The target is an XRE family transcriptional regulator from Bacillaceae, with this sequence: MENTLDLKKDMHNIYIKAKKECNYNASRYLQMISTNESPVTIARKLTISNTPTEGFTKLWEMGRLDLTVEALIYENEEYHKFFTEEELYFIKNKLSKYSYL

The starting binder is a nanobody of 119 residues: QVQLVESGGGLVQAGGSLRLSCAASGSISSPNQQGWYRQAPGKQRELVATIFSSGYTYYADSVKGRFTISRDNAKNTVYLQMNSLKPEDTAVYYCRHVSYIRGGAEEYWGQGTQVTVSS

Folding the sequences together gives this model.
């Protein structure tokens, strides 16, 4: 079955948690996930880049990498089917580089 | 349970130095990052410095070049060397440990140690 609606819901939930628990209002992220664009496409844009996003960097500094899209994907195997093995390896390496792993 | 105990605070004149220690006891998960926060009266708690399990360090702009975070893994102790202290560094300093476990962040805080910098 398609898990893309669950992914979209989870991506929204980490925005809510970052705002509530870290006092971090990720408004650009909210704008991105509020479009009609596929949540998988948005997640790939956010996670598969050589330069970490501003949001990733802020959460890294705050010790809340658990609220990143990278961690969301890594920790939830049901979403792994939307990504290639190379993309998942890239995400895992980023999380390791920033001491999530 | 992890217990964090800060020490090394006190009263010091501007321009002086202090070294804070944060000893961890009890059952310890390997922390992914360890750091120092501070809170001055009437202000929000702010990040001062972080050391990551990789050895990388981060400093707030207000302390960069003056403060140094370090770690002694054999003693389960994290240090903050504070040099060239200013009155605006006056605050309660808190040690923090973060361990990422199964999609969540487990964080531990010490009780704090007072640092007072007189002009």
């Amino acid at each position: 079955m398609e898990n893309t609606l669950d992914l979209k819901k989870d991506m929204h939930n980490i925005y809510i948690k970052a705002k509530k628990e870290c006092n971090y209002n990720a408004s650009r992220y909210l704008q991105m996930i509020s479009t009609n664009e596929s949540p998988v496409t948005i997640a790939r844009k956010l996670t598969i880049s050589n330069t970490p996003t501003e949001g990733f960097t802020k959460l890294w500094e705050m010790g809340r990498l658990d609220l990143t899209v990278e961690a969301l994907i890594y920790e939830n195997e049901e979403y792994h089917k939307f990504f290639t093995e190379e993309e998942l390896y890239f995400i895992k390496n980023k999380l390791s580089k920033y001491s999530y792993l | 349970q992890v217990q964090l105990v800060e020490s090394g605070g006190g009263l010091v004149q501007a321009g002086g130095s202090l070294r804070l220690s944060c000893a961890a006891s009890g059952s310890i998960s390997s922390p992914n990052q360890q750091g120092w926060y501070r809170q001055a009266p009437g202000k929000q708690r702010e990040l001062v410095a972080t050391i990551f399990s990789s050895g990388y360090t981060y400093y707030a702009d207000s302390v960069k070049g003056r403060f140094t975070i370090s770690r002694d893994n054999a003693k389960n102790t994290v240090y903050l060397q504070m040099n060239s202290l200013k009155p605006e560094d006056t605050a309660v300093y808190y040690c923090r440990h973060v361990s990422y476990i199964r999609g969540g962040a487990e964080e531990y805080w010490g009780q704090g140690t007072q640092v007072t910098v007189s002009s």

Positions are numbered sequentially along each chain, not by an antibody scheme. The site centres on two stretches of the target. In one, helical W60, E61 and M62 lead into a loop of G63, R64, L65 and D66. In the other, helical K97 and Y98 lead into loop residues S99 and Y100.

From the binder's CDR1, N32 hydrogen bonds to the backbone of target S99 and Y100. In CDR2, F52 and Y56 lie against target W60, S53 bonds to S99, and Y58 joins framework L47 against target E61. In CDR3, R96 bonds to the backbone of target M62, and the binder's own Y100 engages the loop that follows.

Every structure and binding outcome here comes from computation rather than experiment. Each round alters the best binder so far, called the template, and is judged against it.

Does Y100R do anything to binding at all? Yes, it is predicted to weaken it greatly. The binder's tyrosine hydrogen bonds to the backbone of target G63, R64 and L65, and rests against those residues and target Y100. With arginine, no reliable binding arrangement emerges. Arginine can donate hydrogen bonds too, but a flexible, charged chain is probably a poor substitute for the ring.

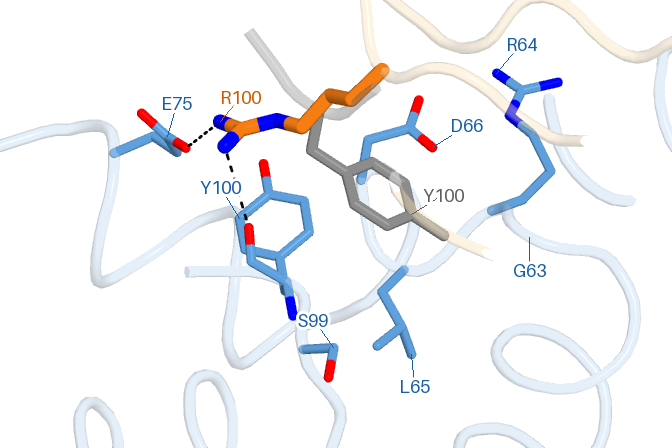
Y100R is shown near target G63, R64, L65, D66, E75, S99 and Y100, with the old side chain gray, the new one orange and target residues blue. In every panel, a dashed line is a polar contact in that particular model; only those that persist from model to model count as bonds in the text.

Is complex formation favoured or disfavoured by N32F? Disfavoured, according to the prediction. The binder's asparagine offers its amide to the backbone of target S99 and Y100. Phenylalanine is larger and cannot make those hydrogen bonds, which may be why the variant has no convincing placement on the target.

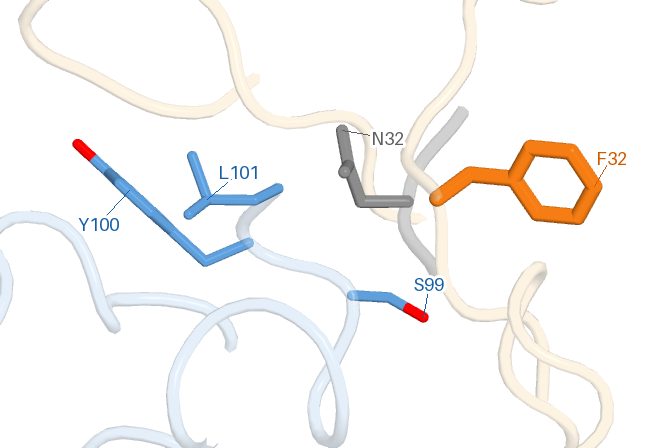
N32F is shown beside target S99, Y100 and L101.

Should Y100G together with A105G count as a gain, a loss or neutral? A predicted loss. Glycine removes the whole side chain with which binder Y100 holds the target loop, while A105, also in CDR3, only grazes target G63, R64 and D66. The variant's position is uncertain. The missing tyrosine is the likelier cause, although this round cannot separate the changes.

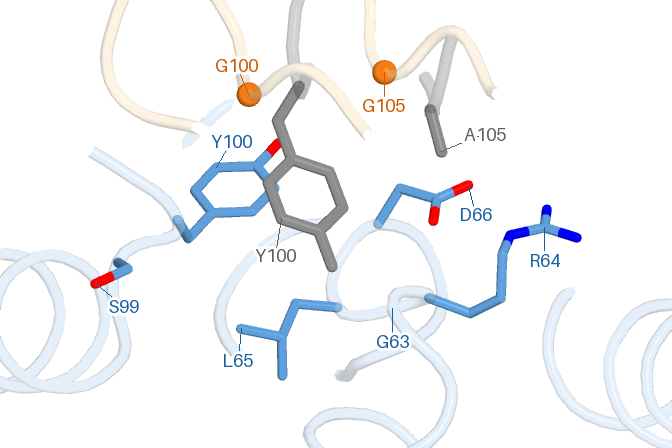
Y100G and A105G are overlaid on the template's pose, near target G63, R64, L65, D66, S99 and Y100.

Does R96L compromise binding relative to the template? Yes, modelled binding suffers. At the base of CDR3, arginine reaches the backbone of target M62 with a hydrogen bond. Leucine is shorter and has no polar tip, and the variant cannot be placed reliably, suggesting that this reach matters.

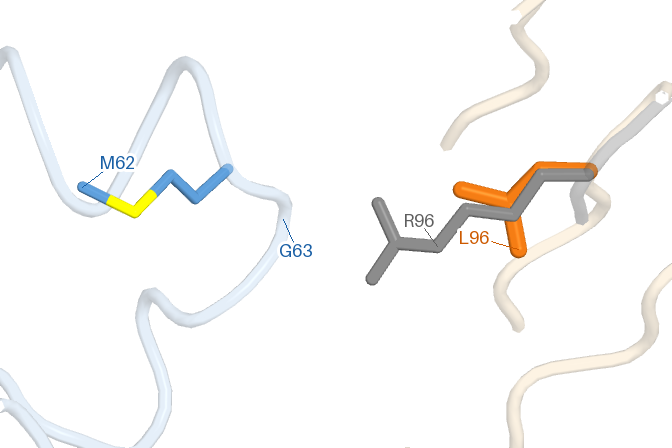
R96L is overlaid on the template's pose, near target M62 and G63.

Would Y100V be worth keeping? No, predicted binding declines. Valine is hydrophobic, but has neither the tyrosine's broad ring nor its hydroxyl for the backbone of target G63, R64 and L65. No dependable complex results, so a small greasy group seems insufficient here.

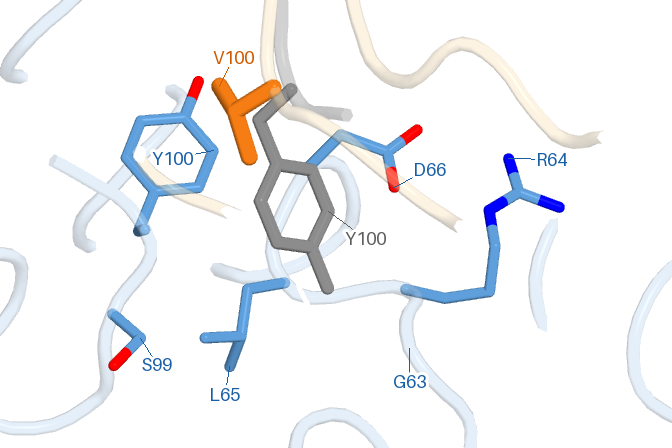
Y100V is overlaid on the template's pose, near target G63, R64, L65, D66, S99 and Y100.

Does pairing P31T with Y56M do anything to binding? Yes, it strengthens predicted binding, and both changes enter the template. Binder position 31, in CDR1, has no lasting contact with the target before or after. At 56, methionine takes over the tyrosine's place against target W60, and its flexible, sulfur-bearing chain may fit the indole ring well. Binder Q33 also comes to rest against target G63. Neither change is tested alone, so neither can claim the credit.

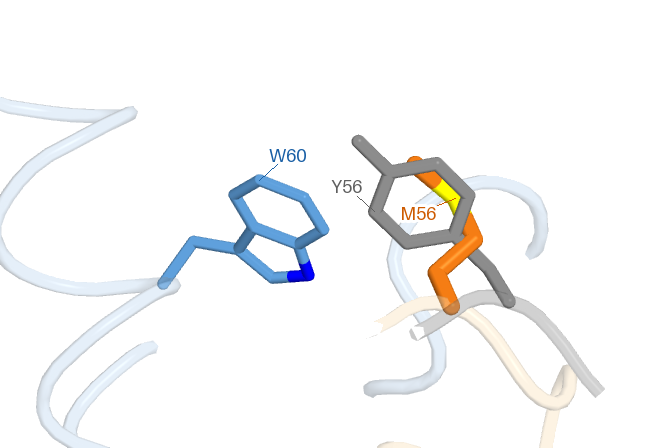
Y56M is shown beside target W60.

Does T50I favour or disfavour the complex? It strongly disfavours the modelled complex. This CDR2 threonine only brushes target E61, yet with isoleucine the binder has no clear placement. Perhaps there is too little room for a larger, wholly nonpolar side chain near that glutamate.

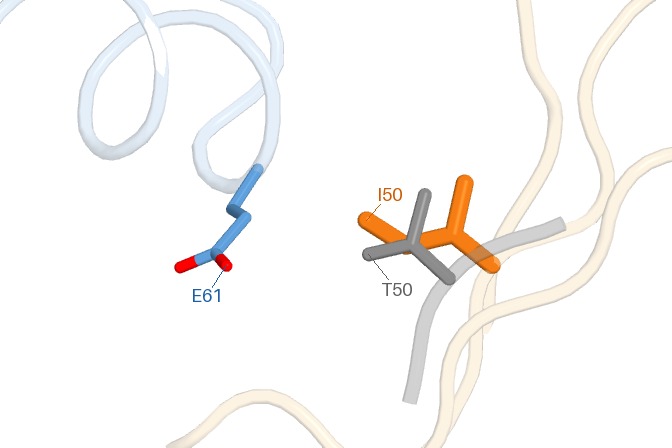
T50I is shown beside target E61.

Is G104N a gain, a loss or neutral? A computed gain, so it joins P31T and Y56M in the template. This CDR3 position makes only glancing contact with target D66, whether as glycine or asparagine, so the contacts do not explain the improvement. Replacing glycine might restrain the loop, but that is conjecture.

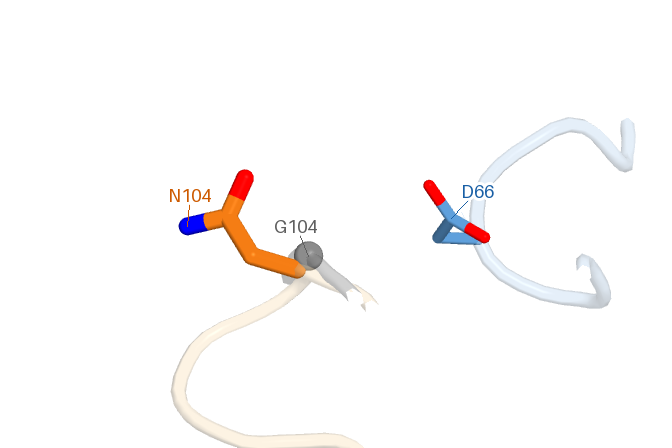
G104N is shown beside target D66.

Does T50I compromise binding on this updated template? Yes, severely, in the prediction. Binder T50 now hydrogen bonds to the backbone of target E61, which isoleucine's side chain cannot do, and again no trustworthy arrangement appears. Taken together, the results suggest that this spot suits a small polar residue.

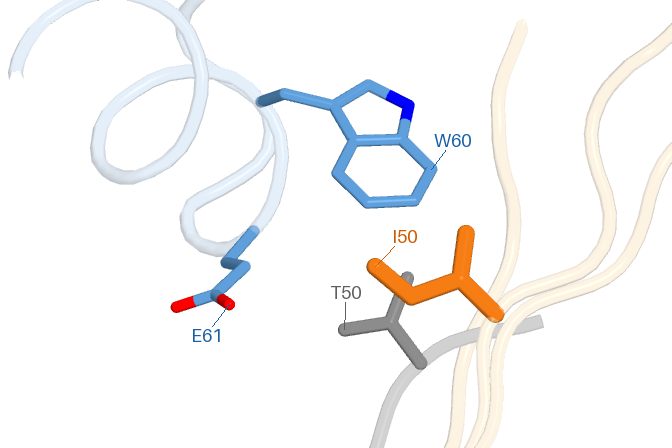
T50I is shown beside target W60 and E61.

If A105P were adopted, would it be worth keeping? No, expected binding falls sharply. The binder's alanine only skims target G63, R64 and D66, but proline leaves the complex poorly defined. Proline restricts the backbone and removes its amide hydrogen, so it may distort the way CDR3 meets the target loop.

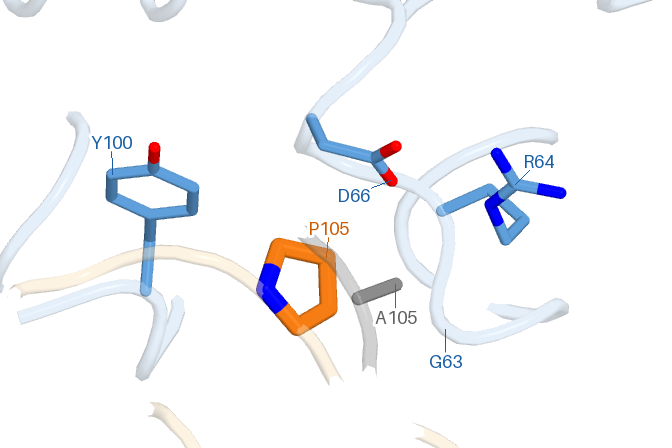
A105P is overlaid on the template's pose, near target G63, R64, D66 and Y100.

Does Y100R affect binding now that the template has changed? Yes, predicted binding is again much weaker. The binder's tyrosine retains its backbone hydrogen bonds and now lies against target D66 as well. One might expect arginine to pair with that aspartate, but no credible complex emerges. A nearby opposite charge apparently cannot make up for the tyrosine's fit.

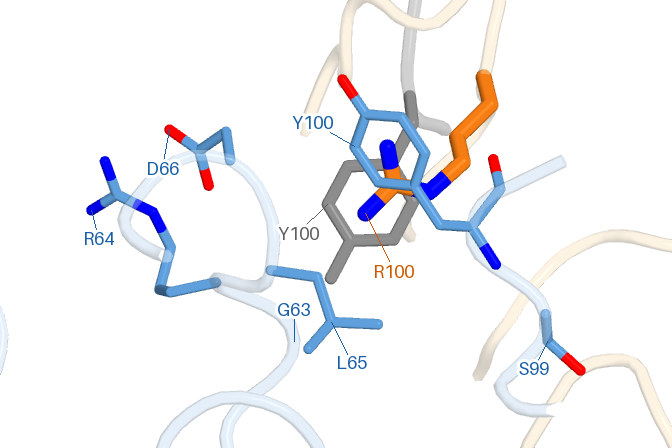
Y100R is overlaid on the template's pose, near target G63, R64, L65, D66, S99 and Y100.

Is complex formation helped or hindered by Y58N? Greatly hindered, as modelled. In CDR2, the tyrosine lays a broad surface against target E61. Asparagine stays polar but offers much less surface, a plausible reason why the variant cannot be located with confidence.

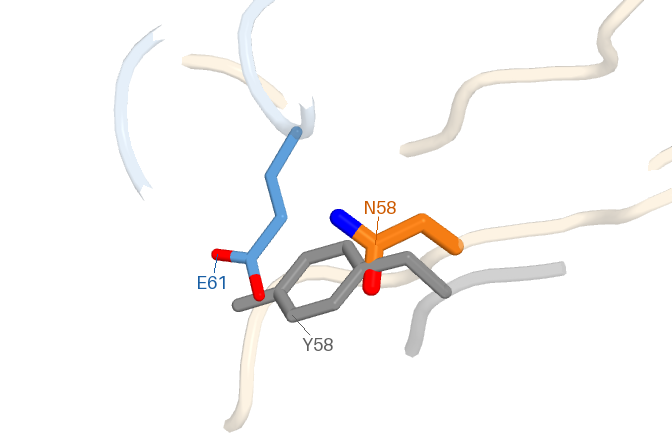
Y58N is shown beside target E61.

How should we class Y58V, as gain, loss or neutral? A large predicted loss. The binder's contact with target E61 again gives way to an uncertain arrangement. Since neither a small polar residue nor a small hydrophobic one serves, the ring's size and shape are probably what count.

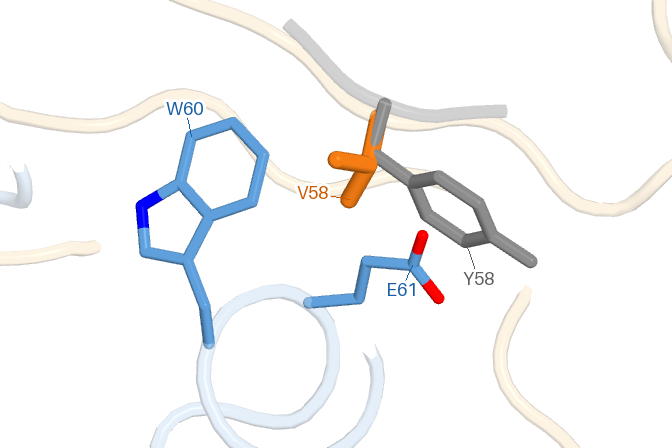
Y58V is overlaid on the template's pose, near target W60 and E61.

Do V98I and Y100F together compromise binding? Yes, computed binding is far poorer, with no secure placement. Binder V98, in CDR3, has only marginal contact with target G63, and isoleucine adds bulk there. Phenylalanine keeps the ring of binder Y100 but lacks the hydroxyl for bonding to the backbone of target G63, R64 and L65. That loss is a tempting explanation, though crowding at 98 could also contribute.

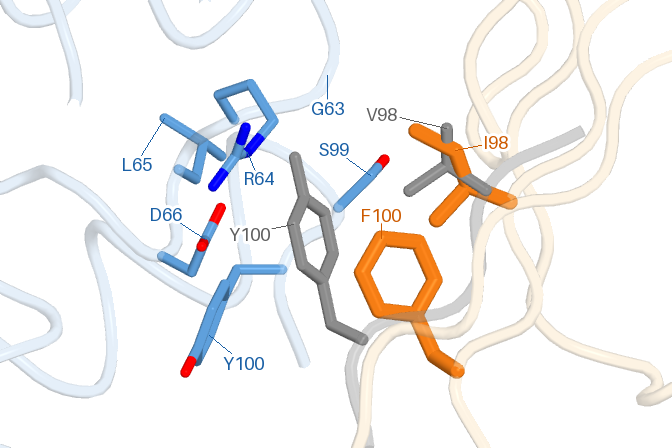
V98I and Y100F are overlaid on the template's pose, near target G63, R64, L65, D66, S99 and Y100.

Would Y100V combined with R102Y be worth adopting? No, predicted binding drops steeply, and the new contacts cannot be assigned. Valine again removes the ring and hydroxyl that engage the target loop. Binder R102, in CDR3, lightly touches target E75, and tyrosine removes its positive charge. Y100V alone is tested only on an earlier template, so the larger drop cannot be pinned on R102Y.

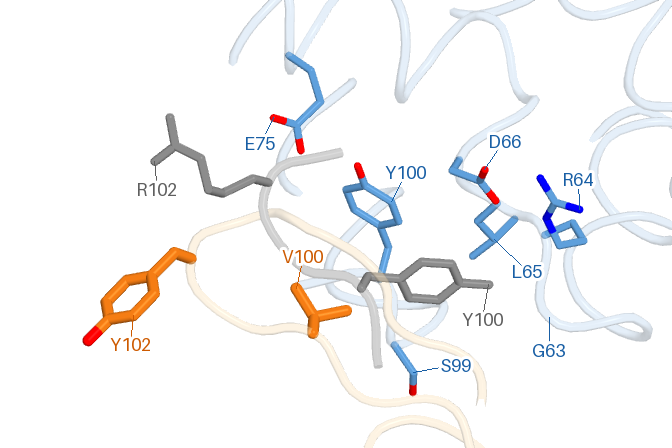
Y100V and R102Y are overlaid on the template's pose, near target G63, R64, L65, D66, E75, S99 and Y100.

Does S54A make any difference to binding? Yes, it is predicted to weaken it drastically. This CDR2 serine scarcely meets target S99, yet alanine leaves the binder's position in doubt. The change removes just a hydroxyl, hinting at a polar role, but the template's light contact does not account for so large an effect.

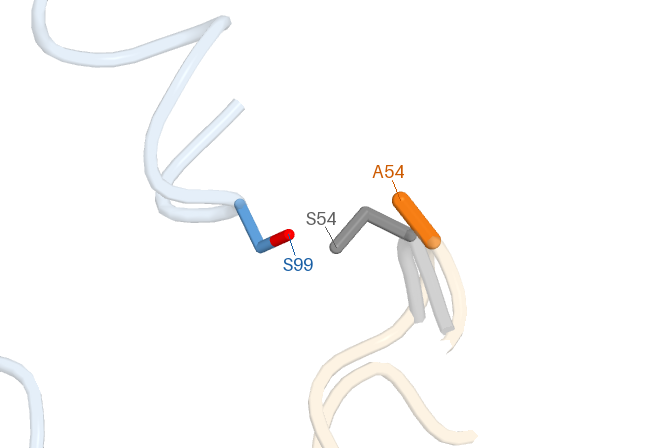
S54A is overlaid on the template's pose, near target S99.

Is complex formation favoured or disfavoured by F52S? Favoured in the prediction, and the change enters the template. The CDR2 phenylalanine presses against target W60, whereas serine only brushes W60 and S99. Elsewhere, binder Q33 trades its contact with target G63 for a hydrogen bond to the W60 backbone, and binder S54 bonds to target S99 through both backbone and side chain. Removing the ring may let these polar groups move closer.

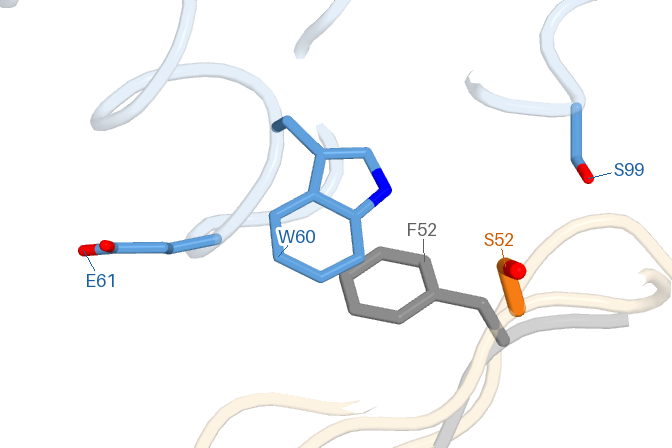
F52S is shown beside target W60, E61 and S99.

The best design carries P31T, F52S, Y56M and G104N. It is predicted to bind far better than the starting nanobody, and its interface is modelled with confidence. Its sequence is: QVQLVESGGGLVQAGGSLRLSCAASGSISSTNQQGWYRQAPGKQRELVATISSSGMTYYADSVKGRFTISRDNAKNTVYLQMNSLKPEDTAVYYCRHVSYIRGNAEEYWGQGTQVTVSS

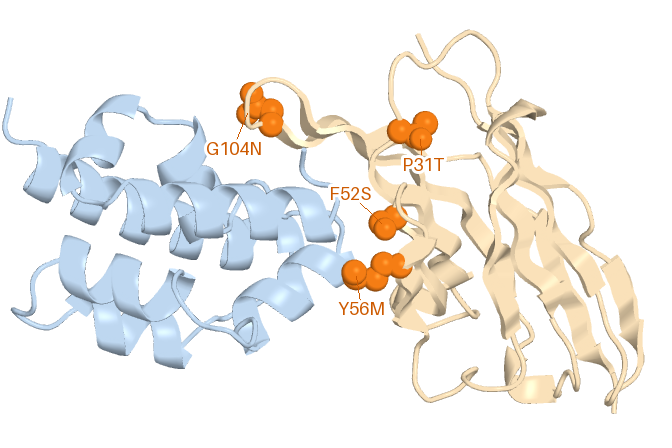
The whole final complex is shown with the target pale blue, the binder pale orange and the side chains that differ from the start as orange spheres.

What, then, does this target want from a binder? The predictions favour hydrogen bonds to its exposed backbone, supported by close packing. Binder position 100 calls for tyrosine, whose ring and hydroxyl engage the target's G63 to D66 loop. Arginine at 96 reaches the backbone of target M62, while the amides of binder Q33 and N32 meet the backbone of target W60 and S99, respectively. Serines at 53 and 54 also bond to target S99. For packing, binder M56 lies against target W60 and Y98, the ring of binder Y58 against W60 and E61, binder L47 against E61, and binder A105 against R64.

The predictions also favour small hydroxyl-bearing residues at binder positions 50, 52 and 54, and asparagine over glycine at 104. They argue against replacing binder Y100, shrinking Y58, putting proline at 105, or exchanging the polar groups at 32, 50, 54 and 96 for nonpolar ones, even where the existing contact looks slight.